# Edits to a minibinder against a JAB domain-containing protein

The target was a JAB domain-containing protein from Eubacteriales.

Target sequence: MPYFYEAELRNKRTVLVRGKKIIYTDAMTDCKKVFEFSIKELRLDKKAEEYAFMLAYDTKKSLIGIFEISHGTINTALLSNREIFMRALLIGAANIIIVHNHPSGSILPSGQDRDVCKRIMNAAKLLEIPLDDFIIIGSGEYYSFRKENELL

Starting minibinder: GKKIDFDLDFLEDDEEFKELFQQLVEMVENNDFSRKKFVYLIRKIFERIQEVPDYSDERVERAIDLALAILEEAVELNFQ

All structures and outcomes here were computed by structure prediction, and none was measured.

1. Predicted binding by the Asp65 to Lys variant trailed that of the starting design by far. In the binder's third helix, Asp65 had formed a salt bridge with target Arg82, whereas lysine found no lasting partner. Placing one positive charge near another probably added to the cost.

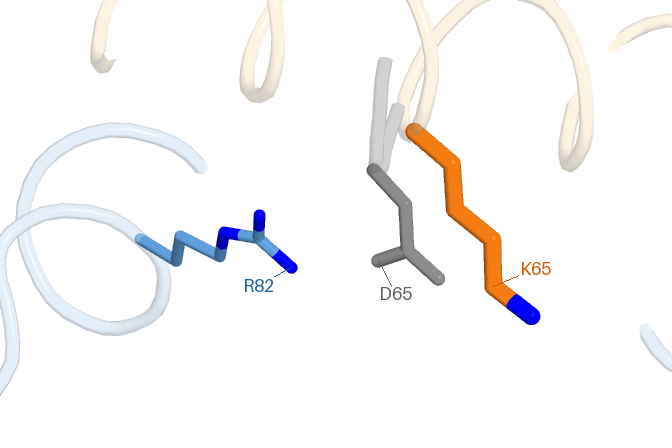
Asp65 to Lys beside target Arg82, with the old side chain gray, the new one orange and the target blue. These views use one predicted model apiece and draw its polar contacts as dashes; only those that persist from model to model count as bonds in the text.

2. The Asp65 to Ser variant was predicted to keep its affinity, and the starting design remained the running best. Serine replaced the salt bridge with a hydrogen bond to the same target arginine, suggesting that a short, neutral polar group could serve here.

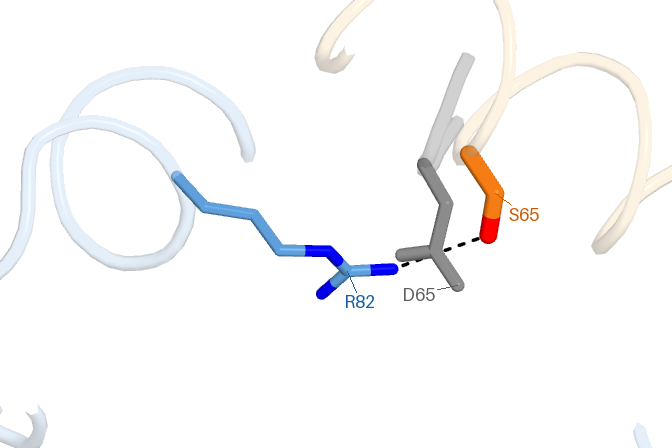
Asp65 to Ser, with target Arg82.

3. The computed binding call for Leu71 to His was a large loss. This third-helix leucine had rested against target Ala123 and Leu127. With histidine, the binder adopted a different pose and the side chain met target Leu126 instead. A polar ring presumably suited the hydrophobic site poorly.

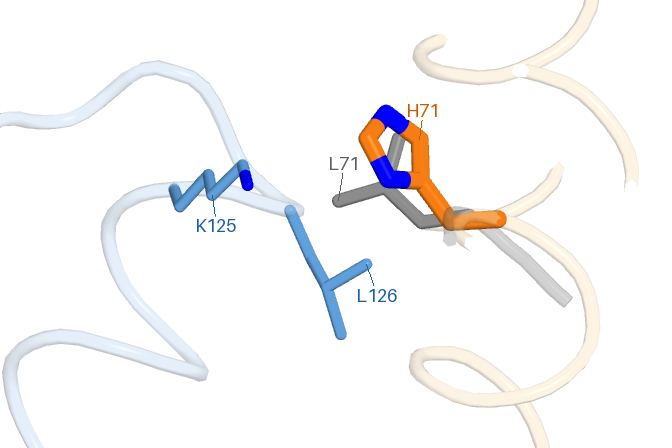
Leu71 to His near target Lys125 and Leu126, with the old binder laid onto the new pose.

4. In silico, Asp57 to Gly raised affinity for the target, and this variant became the running best. Early in the third helix, the aspartate had lain against target Asn11, Lys12 and Arg13; glycine only grazed the last two. Removing the side chain may have eased crowding against this loop, although the contacts did not establish a cause.

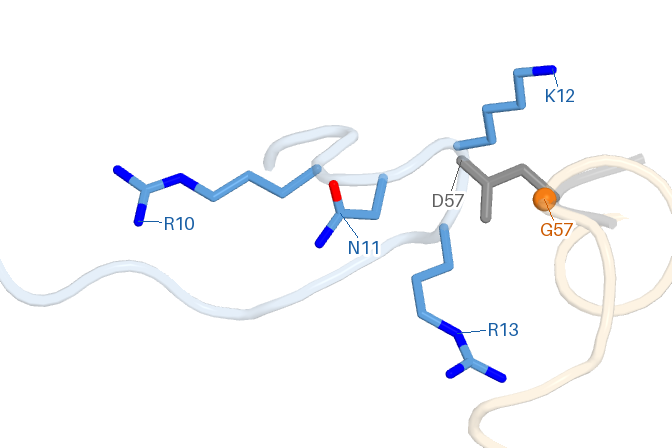
Asp57 to Gly, with target residues Arg10 through Arg13.

5. Leu71 to Met in the binder was expected to lower affinity and was set aside. Methionine retained leucine's contacts with target Phe85 and Leu127 but exchanged Ala123 for Asn81, and binder Leu68 lost touch with Phe85. Since both side chains are hydrophobic, leucine's compact, branched shape seemed to matter too.

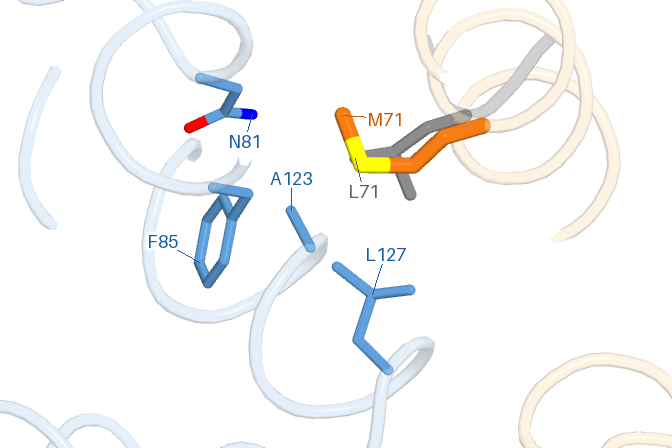
Leu71 to Met among target Asn81, Phe85, Ala123 and Leu127.

6. Modelled binding by the variant combining Phe33 to Pro and Leu71 to Lys fell far below that of the running best. Phe33, in a binder loop, had touched target Leu126, and Leu71 had met Phe85, Ala123 and Leu127. The variant could not be placed reliably on the target. A charge at position 71 was a plausible cause, but its effect could not be separated from the proline's.

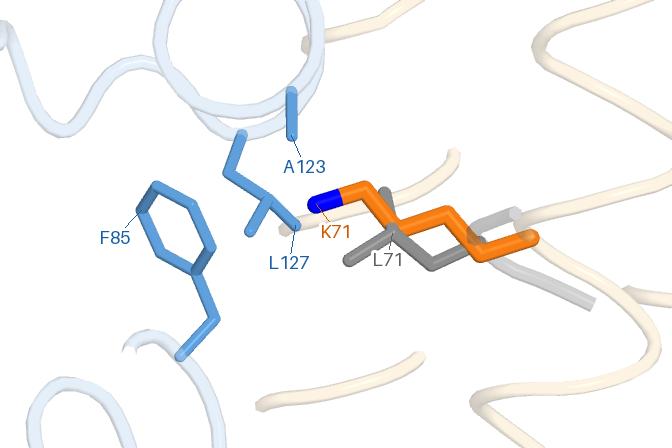
Leu71 to Lys near target Phe85, Ala123 and Leu127, with the variant laid onto the earlier design's pose.

7. The variant with Arg43 to Lys and Glu72 to Asp was predicted to hold its affinity, and neither edit was kept. In the second helix, lysine settled against target Ile129, which arginine had only brushed. In the third, the shorter aspartate gave up glutamate's hydrogen bond to target Asn81 and salt bridge with Arg119. Those bonds were either dispensable or offset by the other edit.

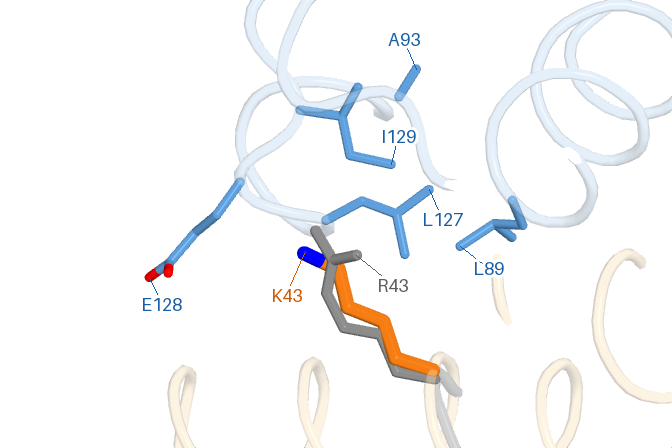
Arg43 to Lys, with target Leu89, Ala93, Leu127, Glu128 and Ile129.

8. For Tyr55 to Trp, the computed binding call was no appreciable change, so the tyrosine stayed. It had made only glancing contact with target Arg13 from a binder loop. The variant gained a backbone hydrogen bond to that arginine, but binder Leu71 left target Phe85, and the larger ring brought no evident net benefit.

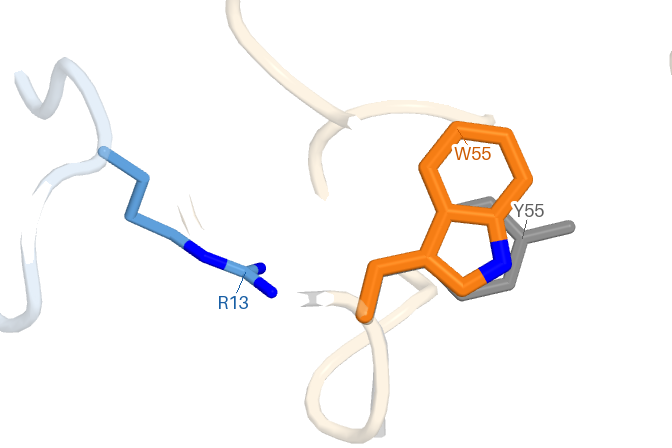
Tyr55 to Trp beside target Arg13.

9. In silico, Phe46 to Trp together with Ile64 to Gln lowered affinity sharply. In the second helix, tryptophan kept phenylalanine's contacts with target Leu89 and Leu90 and also reached Met86. In the third, glutamine touched Met86, as isoleucine had. Elsewhere, hydrogen bonds to target Arg13 and Thr14 were lost. Extra bulk, a polar amide on a hydrophobic surface, or both could have been responsible.

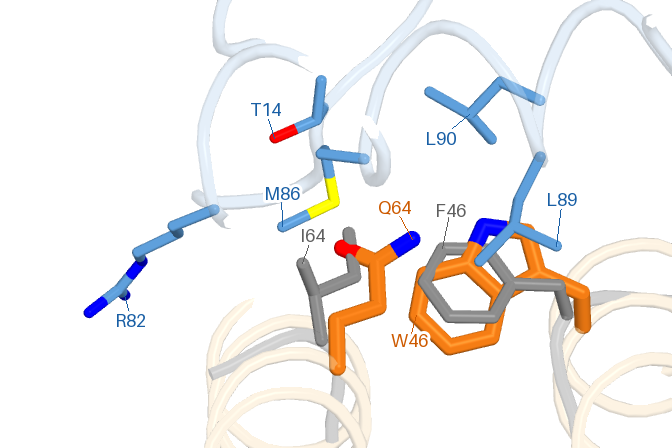
Phe46 to Trp and Ile64 to Gln, with target Thr14, Arg82, Met86, Leu89 and Leu90.

10. Gln50 to Arg with Asp65 to Glu was expected to lower affinity, and both edits were dropped. Gln50, in the second helix, had leaned on target Leu90; arginine hydrogen-bonded to the backbone of Leu89 and Leu90. Glutamate lost the salt bridge with target Arg82 despite keeping the charge, and binder Leu68 and Leu71 both left target Phe85. Position 65 may have needed a short side chain, though neither edit was tested alone.

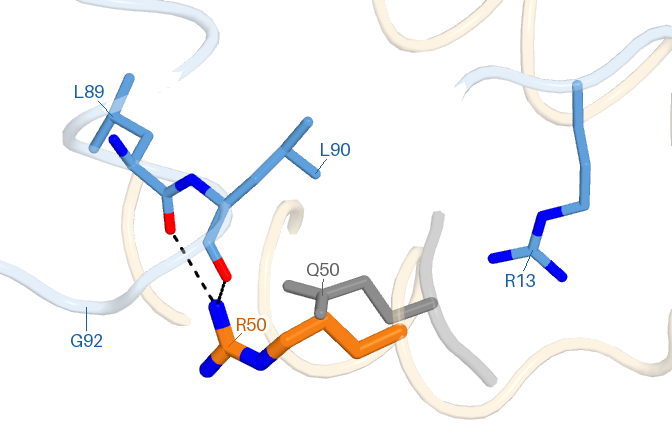
Gln50 to Arg, with target Arg13, Leu89, Leu90 and Gly92.

11. Predicted binding by the Phe79 to Leu variant was weaker than that of the running best. Near the binder's C-terminus, phenylalanine had spanned target Asn122, Lys125 and Leu126. Leucine reached only Asn122, and neighboring binder Asn78 also lost Leu126. The broad ring apparently helped cover this stretch of target helix.

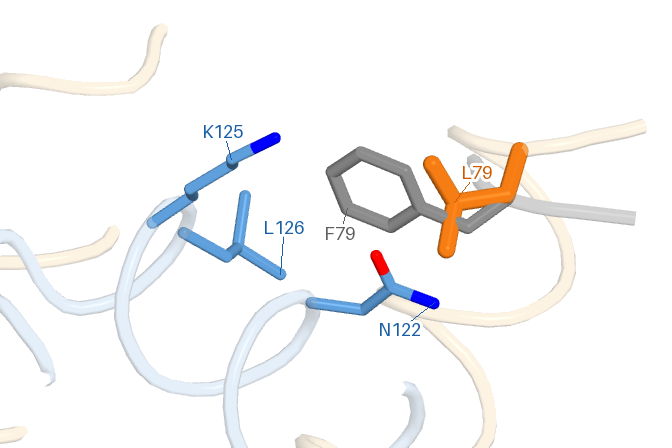
Phe79 to Leu, with target Asn122, Lys125 and Leu126.

12. The Glu61 to Gln variant gained affinity in the prediction and became the running best, with Gly57 retained. This third-helix glutamate had formed a hydrogen bond with target Thr14 and a salt bridge with Arg82. Glutamine gave up the bridge but lay against Arg13 and bonded to both the side chain and backbone of Thr14. An amide can donate as well as accept hydrogen bonds, which may have suited this target strand. Binder Arg43 and Gln50 also gained bonds to the target backbone, while some other contacts lapsed.

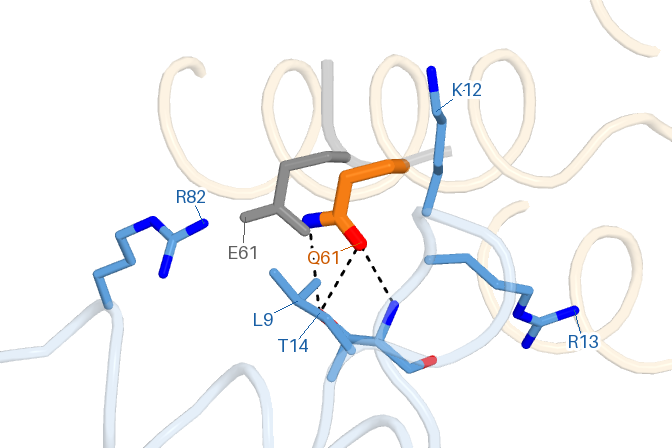
Glu61 to Gln, with target Leu9, Lys12, Arg13, Thr14 and Arg82.

13. The computed binding call for Val60 to Ile was essentially no change, and valine was retained. Both branched side chains rested on target Arg13 from the third helix, so the extra carbon seemed to add little.

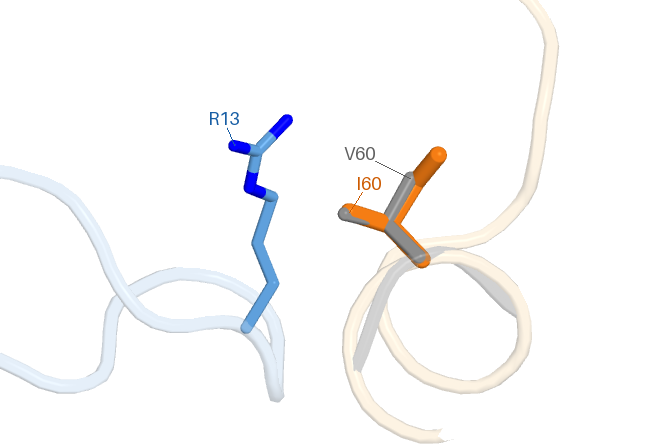
Val60 to Ile beside target Arg13.

14. In silico, Val60 to Glu with Glu72 to Gln reduced affinity, and the pair was discarded. Glutamate kept valine's contact with target Arg13 and added a salt bridge. Glu72 had no persistent partner in the running best, whereas glutamine hydrogen-bonded to target Asn81. Binder Arg43 lost its bond to the backbone of target Leu127, but that had also happened with Ile60, so the contacts left the decline unexplained.

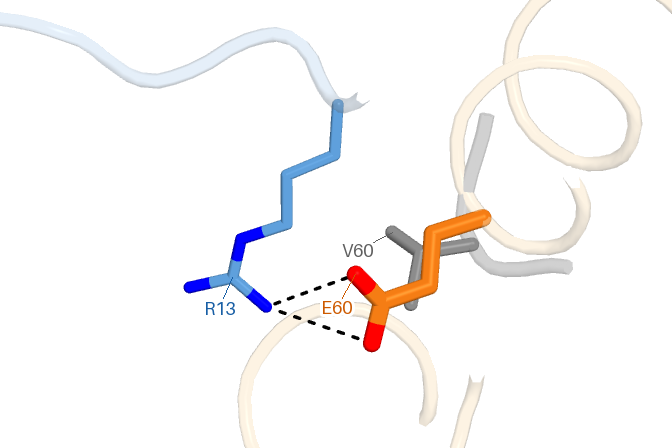
Val60 to Glu beside target Arg13.

15. Ile49 to Ala was expected to leave affinity intact and was not carried forward. This second-helix isoleucine had scarcely reached target Arg13. The alanine variant formed a backbone hydrogen bond to that arginine, an interaction needing no large side chain at position 49.

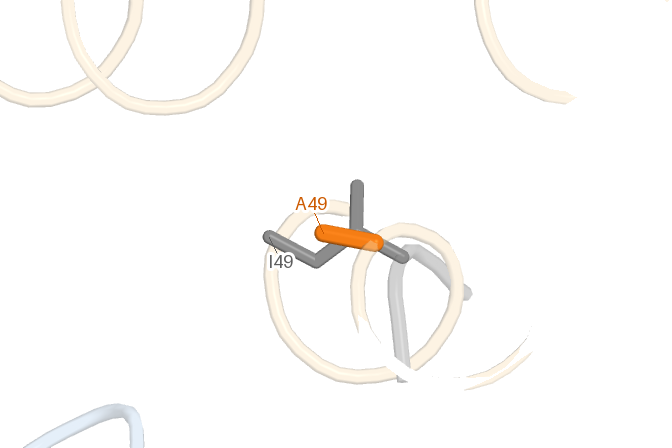
Ile49 to Ala, with no target residue close enough to be drawn.

16. Predicted binding by the variant with Arg35 to Glu and Val39 to Ala surpassed that of the running best, and both edits were kept. Arg35, in a binder loop, had touched target Leu126, while glutamate made no consistent contact. In the second helix, alanine preserved valine's contacts with target Leu127 and Glu128. Binder Arg43 traded bonds to the backbone of those two residues for contact with Ile129. The smaller alanine may have let the helix settle differently, but neither edit could be credited alone.

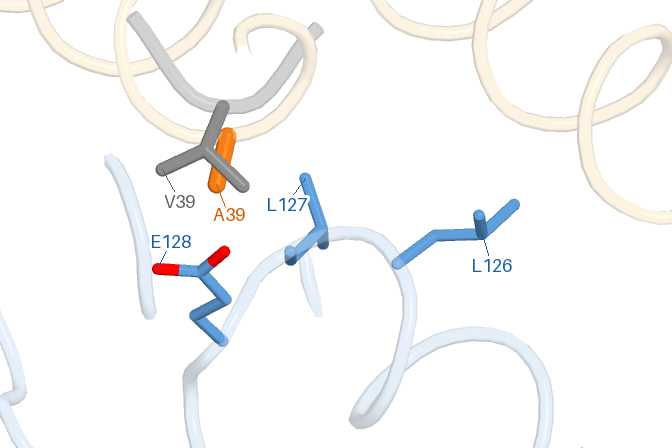
Val39 to Ala, with target Leu126, Leu127 and Glu128.

This last variant was the best overall, carrying Arg35 to Glu, Val39 to Ala, Asp57 to Gly and Glu61 to Gln. Its interface was modelled with confidence, and its predicted binding far exceeded that of the starting design.

Final minibinder: GKKIDFDLDFLEDDEEFKELFQQLVEMVENNDFSEKKFAYLIRKIFERIQEVPDYSGERVQRAIDLALAILEEAVELNFQ

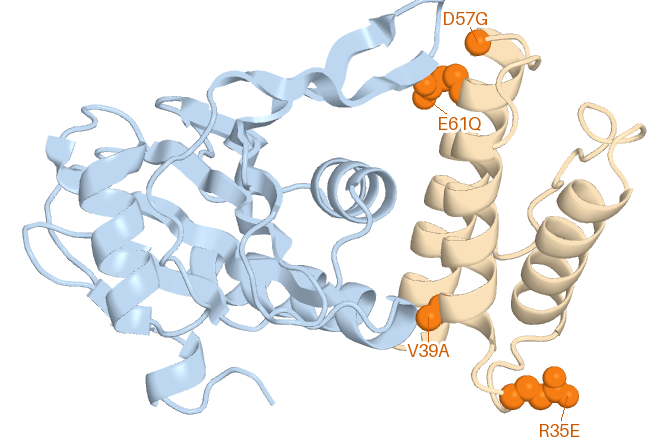
The final complex, with the target pale blue, the binder pale orange and the side chains that differ from the start as orange spheres.

The predictions favored a hydrophobic binder face over the target's helices. Binder Ile42, Phe46, Ile64 and Leu68 covered target Met86, Leu89 and Leu90, while Phe38, Ala39, Leu71, Val75 and Phe79 covered the stretch from Asn122 to Glu128. Leucine was preferred at position 71 and an aromatic ring at 79.

Around that face, they favored aspartate or serine at binder position 65 opposite target Arg82, glutamine at 61 opposite Thr14, and glycine at 57 beside the target loop. Glu35 and Ala39 were favored as a pair, while positions 49, 55 and 60 tolerated the hydrophobic replacements tried. The predictions argued against a positive charge facing Arg82, histidine or methionine at 71, leucine at 79, and Trp46 combined with Gln64. An added salt bridge or hydrogen bond did not by itself ensure stronger predicted binding.